Mutations in a minibinder against a YgiT-type zinc finger protein

The target is a bacterial YgiT-type zinc finger domain-containing protein.

Target sequence: MDRLQEEEKDMKCVICHGDEIKITDVKEEFTIGNDIIYVPIKVPVCKTCGERYYDRRTVQLLEEVEEKLIKTKSELKEVGKVLMYEVSHSL

Starting binder sequence: NNNLPEKFYPRRTAKIGMKMKRALKKMIAEGHSPDEIVEEFMKILKRSKVKYPKKYEKEYRKNFKKFVEMRKAGDDYAFLLGVDTIYDILQ

Folding the sequences together gives this model.
């Protein structure tokens, strides 16, 4: 439990031990059925290795968003498509 | 209202924790026992390809059961215990 009192600006990366961790806008990815859905969030990110950090509030937000996305997709903005190249007749 | 200090976890730890919380919510609603829920947590670890020394398995199951029991009793602080257990496994 020694880590309960640390602020994000004093963090050391647990992956690379770097000390450059900054709040960064990232897109959290969810896969629901055949759809990939991005949820923009602000989280601490290690600028050396790219590791993202999540606190209780961030996890709770993501859980609430995921629950809504499972129930309905009507509030989504389509930002792209995922396409499959089919290899037919050659195999 | 939560008075616990904020704590940050790396992404893999947080994502596994989210899977376990979703399974916990569903299995409580379906009337499953704490032991059945802990077994599902162990399955989630296996599906997530989490490896750990087998000599620690009993301790991890004990901590998961404590987490499940705290959540069934409405303990708002249970999140840290569950996520701390996952974090320790992933080290």
């Amino acid at each position: 439990m020694d880590r309960l009192q640390e602020e994000e600006k004093d963090m050391k990366c647990v992956i690379c031990h770097g000390d450059e961790i900054k709040i960064t806008d990232v897109k959290e990815e969810f896969t629901i059925g055949n759809d990939i859905i991005y949820v923009p969030i602000k989280v601490p990110v290690c600028k050396t290795c790219g590791e993202r950090y999540y606190d209780r509030r961030t996890v709770q937000l993501l859980e609430e968003v995921e629950e809504k996305l499972i129930k309905t997709k009507s509030e989504l903005k389509e930002v792209g498509k995922v396409l499959m190249y089919e290899v037919s007749h050659s195999l | 209202n939560n008075n616990l200090p904020e704590k940050f976890y790396p992404r893999r730890t947080a994502k596994i924790g989210m899977k376990m919380k979703r399974a916990l919510k569903k299995m409580i609603a379906e009337g499953h026992s704490p032991d059945e829920i802990v077994e599902e947590f162990m399955k989630i670890l296996k599906r997530s390809k989490v490896k750990y020394p087998k000599k620690y398995e009993k301790e991890y199951r004990k901590n998961f059961k404590k987490f499940v029991e705290m959540r069934k009793a409405g303990d708002d602080y249970a999140f840290l215990l569950g996520v701390d257990t996952i974090y320790d496994i992933l080290q």

None of these binders has been made or assayed, so every structure and binding effect described here is a computed prediction.

The starting binder is the first baseline. Its P5 lies in a loop and has no lasting contact with the target. What does the mutation P5K do?

Prediction: Binding is expected to be about the same, and the baseline stays. The lysine finds no steady partner either, which probably explains the lack of effect.

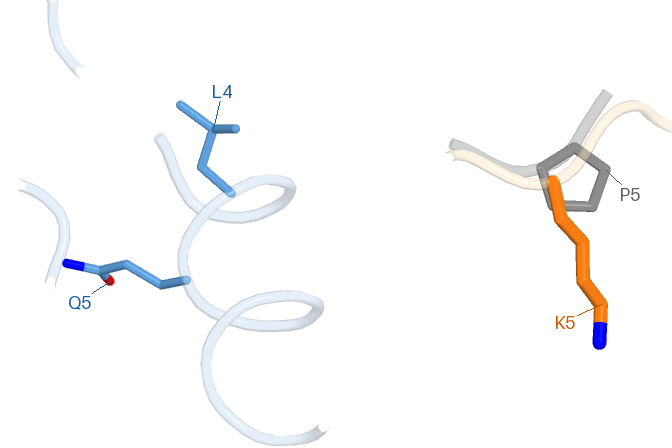
P5K near target L4 and Q5, with the old side chain in gray, the new one in orange and target residues in blue. Throughout, dashed lines are the polar contacts of just the one model drawn; some don't hold up in repeat predictions, and the text doesn't count them.

Binder R11, in helix 1, forms a salt bridge with target E28 and both packs against and hydrogen-bonds to target Y54. It also makes backbone hydrogen bonds with target E51 and R52. How does R11K compare?

Prediction: This design is predicted to bind worse. Lysine keeps the backbone bonds and the packing, but loses the salt bridge and the hydrogen bond to Y54. Positive charge alone seems insufficient: arginine's longer reach and forked guanidinium group probably let it serve both partners.

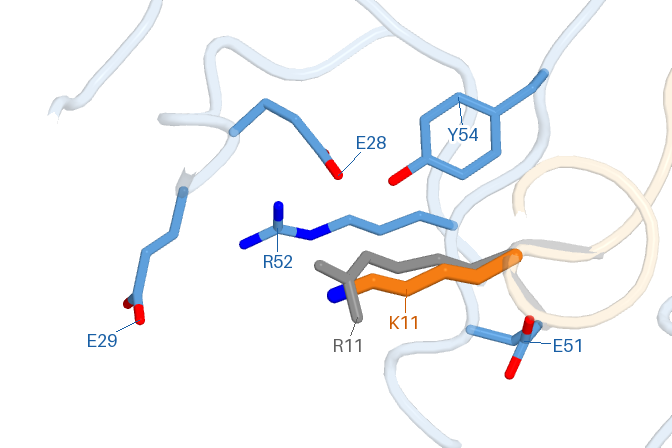
R11K with target E28, E51, R52 and Y54.

Binder F79, in helix 4, rests against target R56 and V59, while R11 links target E28 and Y54. What follows from R11Y+F79M?

Prediction: The design is predicted to bind far worse, and it cannot be placed reliably on the target. Losing the arginine's salt bridge is a plausible cause, although F79M may contribute.

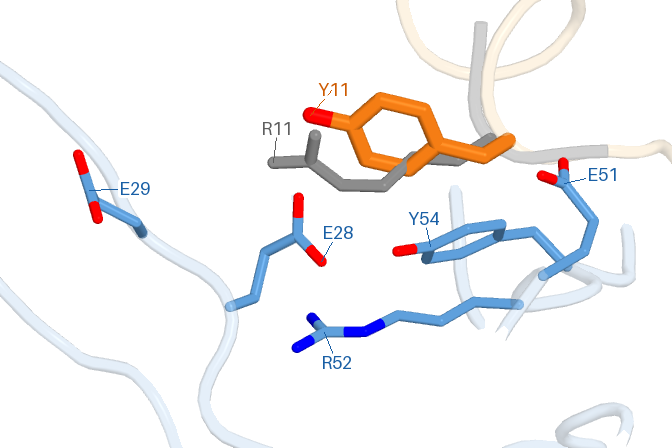
R11Y with target E28, E51, R52 and Y54.

Binder loop residue K7 only grazes target Y54, D55 and R56. M18, in helix 1, lies against target F30, V59, L62 and E63. How does K7Y+M18R fare?

Prediction: Worse binding is predicted. Y7 stays peripheral, while R18 retains contact with V59 and L62 and forms a salt bridge with target E28. Binder K15 loses its own bridge to E28, and R11 its hydrogen bond to Y54. A charge on this largely nonpolar patch may unsettle neighboring polar contacts, though this design does not separate the two mutations.

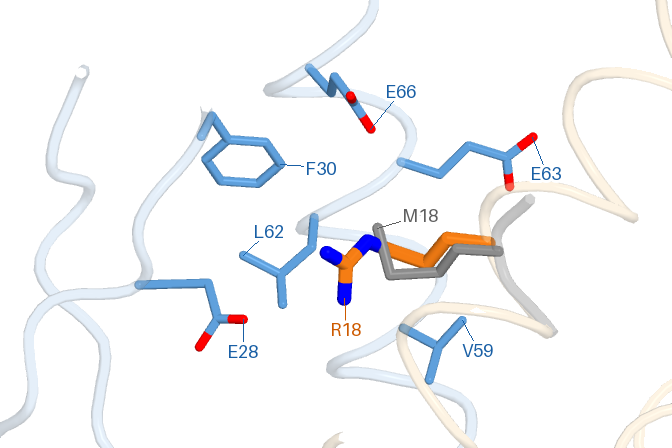
M18R with target E28, F30, V59, L62 and E63.

What about K7R alone, given the lysine's glancing contact with target Y54, D55 and R56?

Prediction: Modelled binding is essentially unchanged. Arginine skims the same residues, and binder F8 loses its packing against Y54 at no evident cost. The side chain at position 7 appears to contribute little.

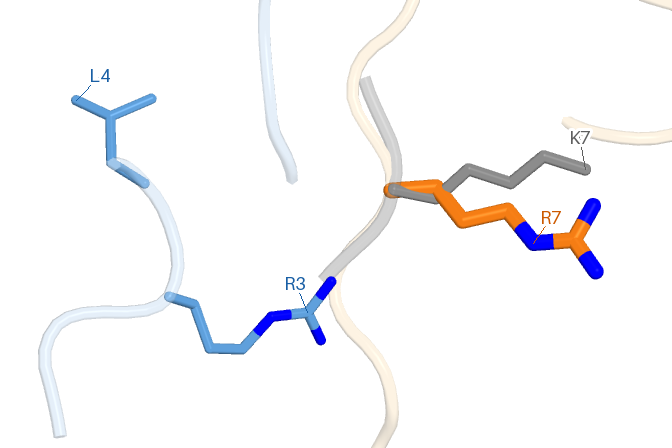
K7R near target R3 and L4.

Binder P5 has no steady partner, whereas R11 engages target E28, E51, R52 and Y54. What is the effect of P5F+R11I?

Prediction: This design is predicted to bind far worse, with no dependable bound arrangement from which to read contacts. Isoleucine cannot make the polar bonds of the arginine side chain, a likely part of the reason, but P5F cannot be ruled out.

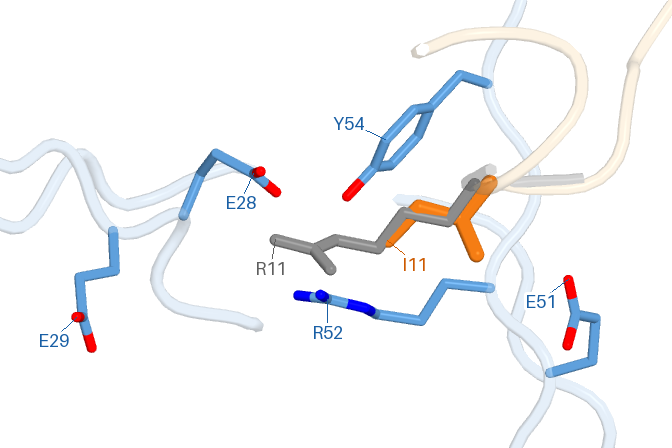
R11I with target E28, E51, R52 and Y54.

In the binder's loop, E6 sits close to the like charge of target D55, and K7 brushes target Y54, D55 and R56. What does E6S+K7A do?

Prediction: It is predicted to bind about as well as the baseline. Both small side chains make only faint contact, and binder F8 no longer packs against target M11. Any repulsion from D55 may be weak, perhaps because water screens it.

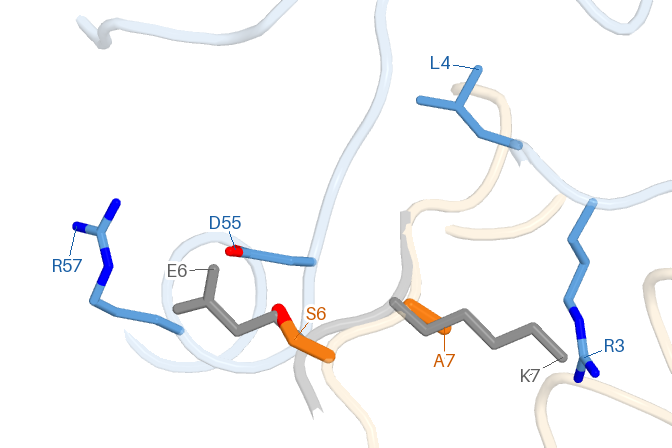
E6S+K7A near target R3, L4, D55 and R57.

Binder F8, in the same loop, nestles against target M11, P44, Y53, Y54 and D55. How does F8W compare?

Prediction: Computed binding stays about level, so F8 remains. Tryptophan keeps those contacts, reaches target L4 and hydrogen-bonds to target E7. The site seems to accept either aromatic ring, and the contacts do not explain why the additions bring no gain.

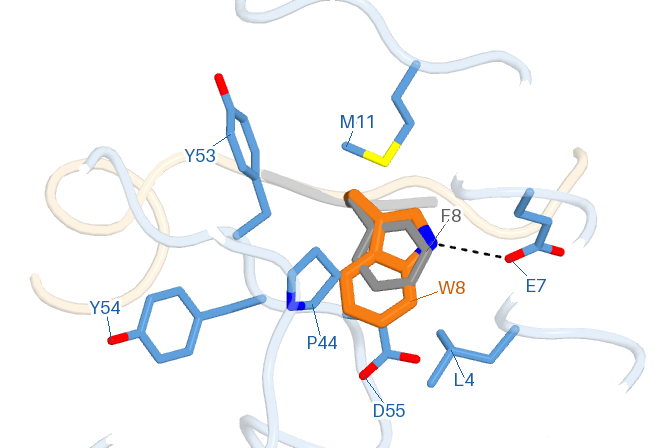
F8W with target L4, E7, M11, P44 and Y53.

E6K reverses the charge of the binder glutamate lying near target D55. What happens?

Prediction: No appreciable change in binding is predicted. The lysine forms no lasting contact with D55 or any other target residue. Together with the serine design, this suggests that charge at position 6 matters little.

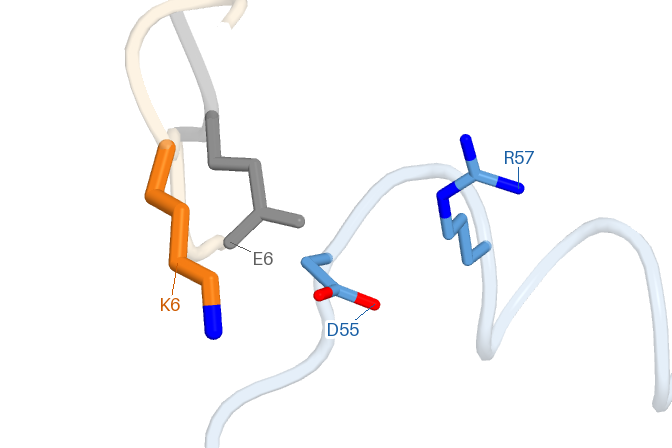
E6K near target D55 and R57.

Binder K15, in helix 1, forms a salt bridge with E28 on a target strand. What is the effect of K15R?

Prediction: The design is predicted to bind better and becomes the baseline. Arginine keeps the bridge, adds a hydrogen bond to the backbone of target E29 and packs against target F30. Its broad, flat guanidinium group probably suits a site where an acid, a backbone and an aromatic ring lie together.

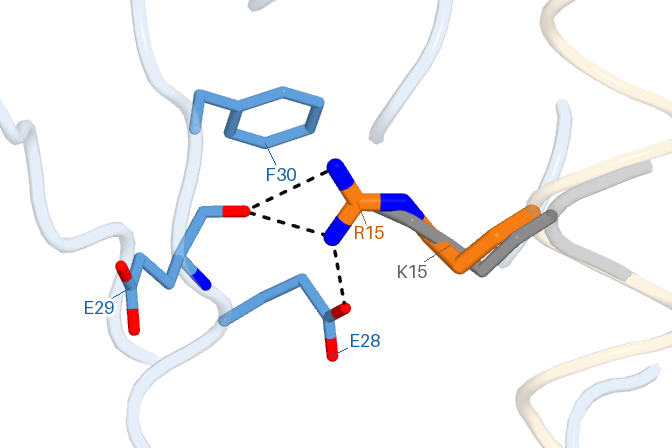
K15R with target E28, E29 and F30.

Binder K21, in helix 1, packs against target E63 and forms a salt bridge with it. R71, in helix 3, has no steady target contact. How does adding K21L+R71W turn out?

Prediction: Better binding is predicted, and both mutations join K15R in the baseline. L21 lies against target Q60 and E63, and W71 just reaches Q60. Binder R22 and K25 now pack against E63, although R22 loses a salt bridge with target E66. Closer packing along the target helix may outweigh the lost charge pairs, but neither mutation can be credited alone.

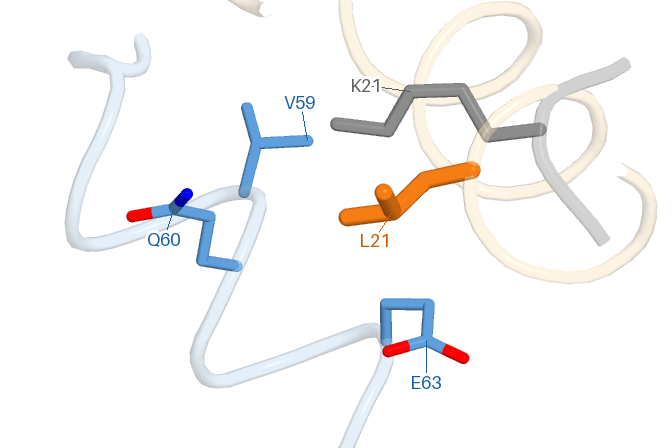
K21L with target V59, Q60 and E63.

Binder R15 now engages target E28, E29 and F30. Farther along helix 1, K25 forms salt bridges with target E63 and E67. What does R15P+K25M do?

Prediction: It is predicted to bind far worse, and no trustworthy complex emerges. Neither new side chain can form a salt bridge, and proline may also distort the helix. The share of each mutation is unknown.

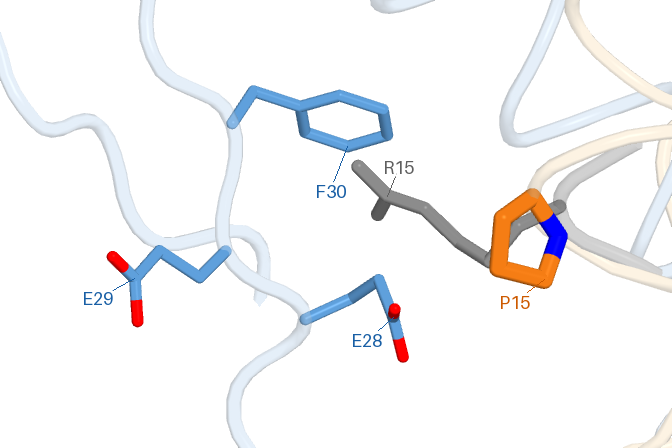
R15P, overlaid on the baseline's pose, with target E28, E29 and F30.

In the current baseline, binder M18 touches target F30, L62 and E63. How does M18E fare?

Prediction: Far worse binding is predicted. The glutamate contacts target V59 and E63 but sits near the like charge of target E66. Binder R15 loses its bonds to target E28 and E29, and R11 its hydrogen bond to target Y54. An acid probably fits poorly on a nonpolar patch bordered by other acids.

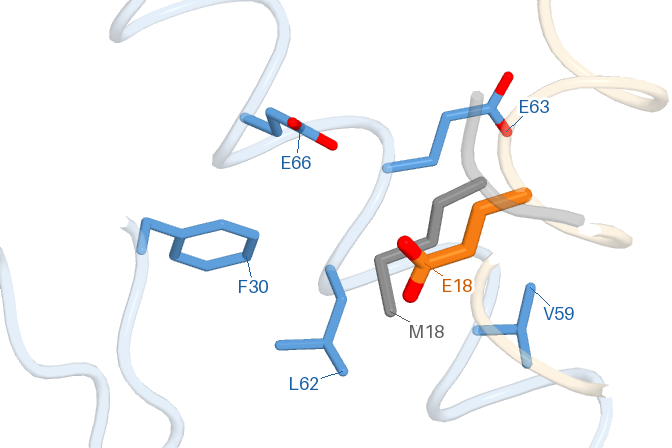
M18E with target F30, V59, L62, E63 and E66.

Binder R15 bonds to target E28 and E29 and leans on target F30, while L21 meets target Q60 and E63. What follows from R15Y+L21N?

Prediction: This design is predicted to bind worse. Y15 hydrogen-bonds to E28 and packs against it and target Y54, and N21 hydrogen-bonds to E63. However, binder M18 loses contact with F30, and binder R22 and K25 stop packing against E63. The new hydrogen bonds apparently do not repay the lost salt bridge and packing, and either mutation could be responsible.

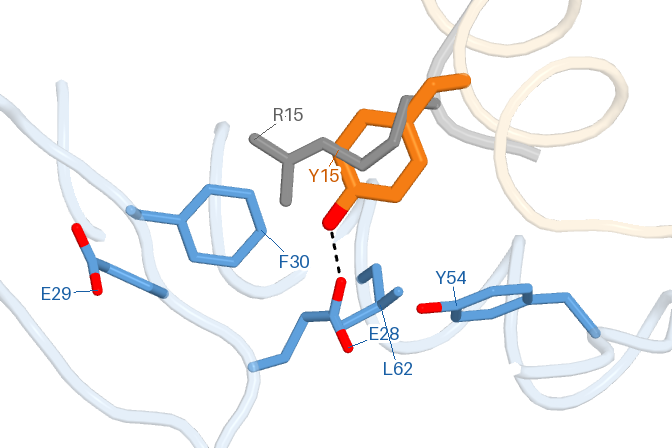
R15Y with target E28, E29, F30 and Y54.

Binder P10, just before helix 1, sits against target V14, E51 and Y53. F79 contacts target R56, V59 and Q60. What is the effect of P10K+F79Y?

Prediction: The pair is predicted to bind worse than the baseline. K10 retains only E51, and Y79 keeps R56 and V59 but not Q60. Thinner packing at either site could account for this, as could a more flexible loop without proline.

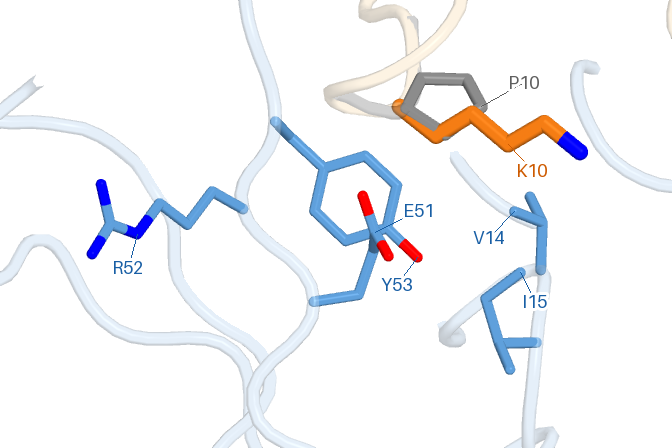
P10K with target V14, E51 and Y53.

From within helix 1, binder M18 reaches target F30, L62 and E63. What does M18P do?

Prediction: The design is predicted to bind far worse, and its position on the target is uncertain. Proline lacks both methionine's reach and the backbone NH that a helix uses for hydrogen bonding, so it probably removes packing and bends the main binding helix.

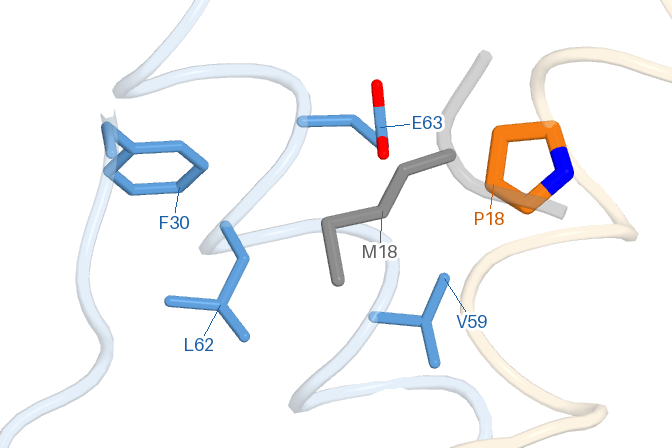
M18P with target F30, V59, L62 and E63.

Binder R11 and R15 both pair with target E28, and they pack against target Y54 and F30, respectively. How does R11W+R15F compare?

Prediction: Worse binding is predicted. W11 keeps the packing against Y54 and the backbone bonds with target E51 and R52, but F15 has no steady partner. Binder D76 gains a backbone hydrogen bond with target R56. Leaving E28 without either salt bridge is the likely cost, though the two mutations are not separated here.

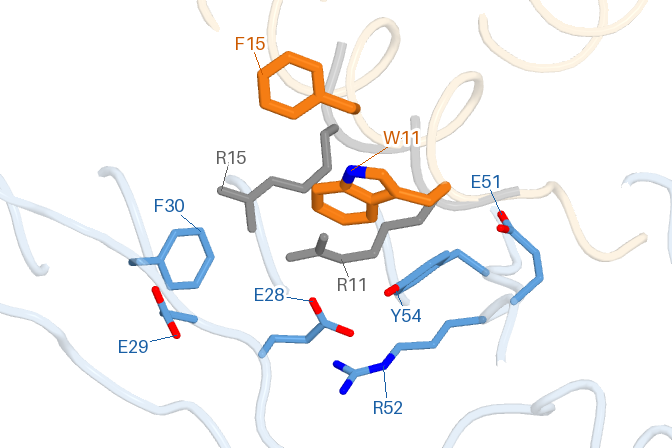
R11W+R15F with target E28, F30, E51, R52 and Y54.

What happens when M18R alone replaces the binder methionine that contacts target F30, L62 and E63?

Prediction: It is predicted to bind worse. Arginine keeps that packing and adds a salt bridge with target E66. Yet binder R15 loses its bonds to target E28 and E29, and R11 its hydrogen bond to target Y54. M18E causes the same losses, which suggests that either charge here disturbs the neighboring arginines.

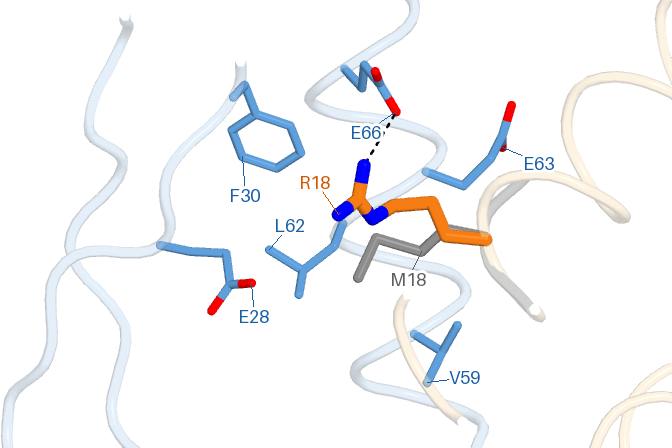
M18R with target E28, F30, L62, E63 and E66.

Binder M20, in helix 1, has no lasting target contact, and L80, in helix 4, only grazes target R56. How does M20F+L80Y fare?

Prediction: This design is predicted to bind better, and both mutations enter the baseline. Y80 packs against R56 and hydrogen-bonds to it, as a ring bearing a hydroxyl can. That may explain the gain, but F20, which has no steady target contact, could also help through the binder's own packing.

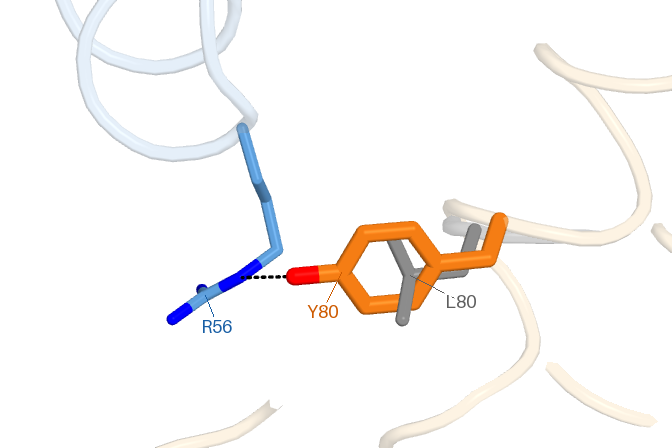
L80Y with target R56.

The best design overall carries K15R+M20F+K21L+R71W+L80Y. It is predicted to bind far better than the starting binder, and its interface is modelled with confidence.

Final binder sequence: NNNLPEKFYPRRTARIGMKFLRALKKMIAEGHSPDEIVEEFMKILKRSKVKYPKKYEKEYRKNFKKFVEMWKAGDDYAFYLGVDTIYDILQ

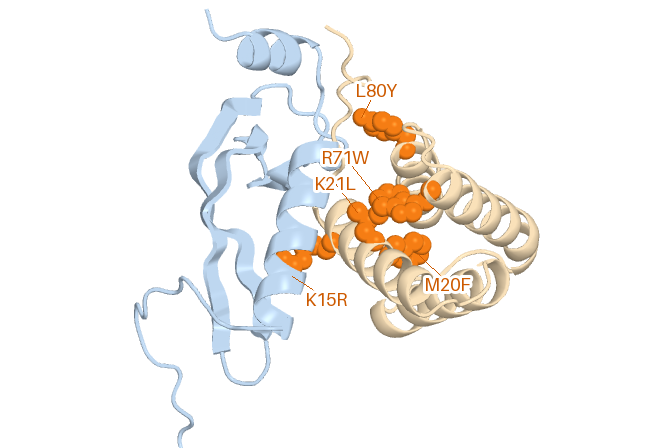
The whole final complex, with the target in pale blue, the binder in pale orange and the side chains that differ from the start as orange spheres.

Against this target, the predictions favor an interface built around binder helix 1. Arginines at positions 11 and 15 share target E28 and reach target Y54, E29 and F30, and each outranks lysine. Position 18 favors uncharged methionine against target F30 and L62. Farther along, binder L21, R22 and K25 pack around target E63, with K25 also pairing with target E67.

In the preceding loop, the models favor an aromatic residue at binder position 8, a backbone hydrogen bond from Y9 to target Y54, and proline at 10. In helix 4, binder F79 and Y80 place rings against target R56. The support for L21 comes paired with W71, and that for Y80 with F20.

The predictions argue against replacing either arginine, putting a charge at position 18, or introducing proline within helix 1. Changes at positions 5 to 7 offer little, and a new salt bridge or hydrogen bond is not expected to help if it displaces the contacts of binder positions 11, 15 and 18.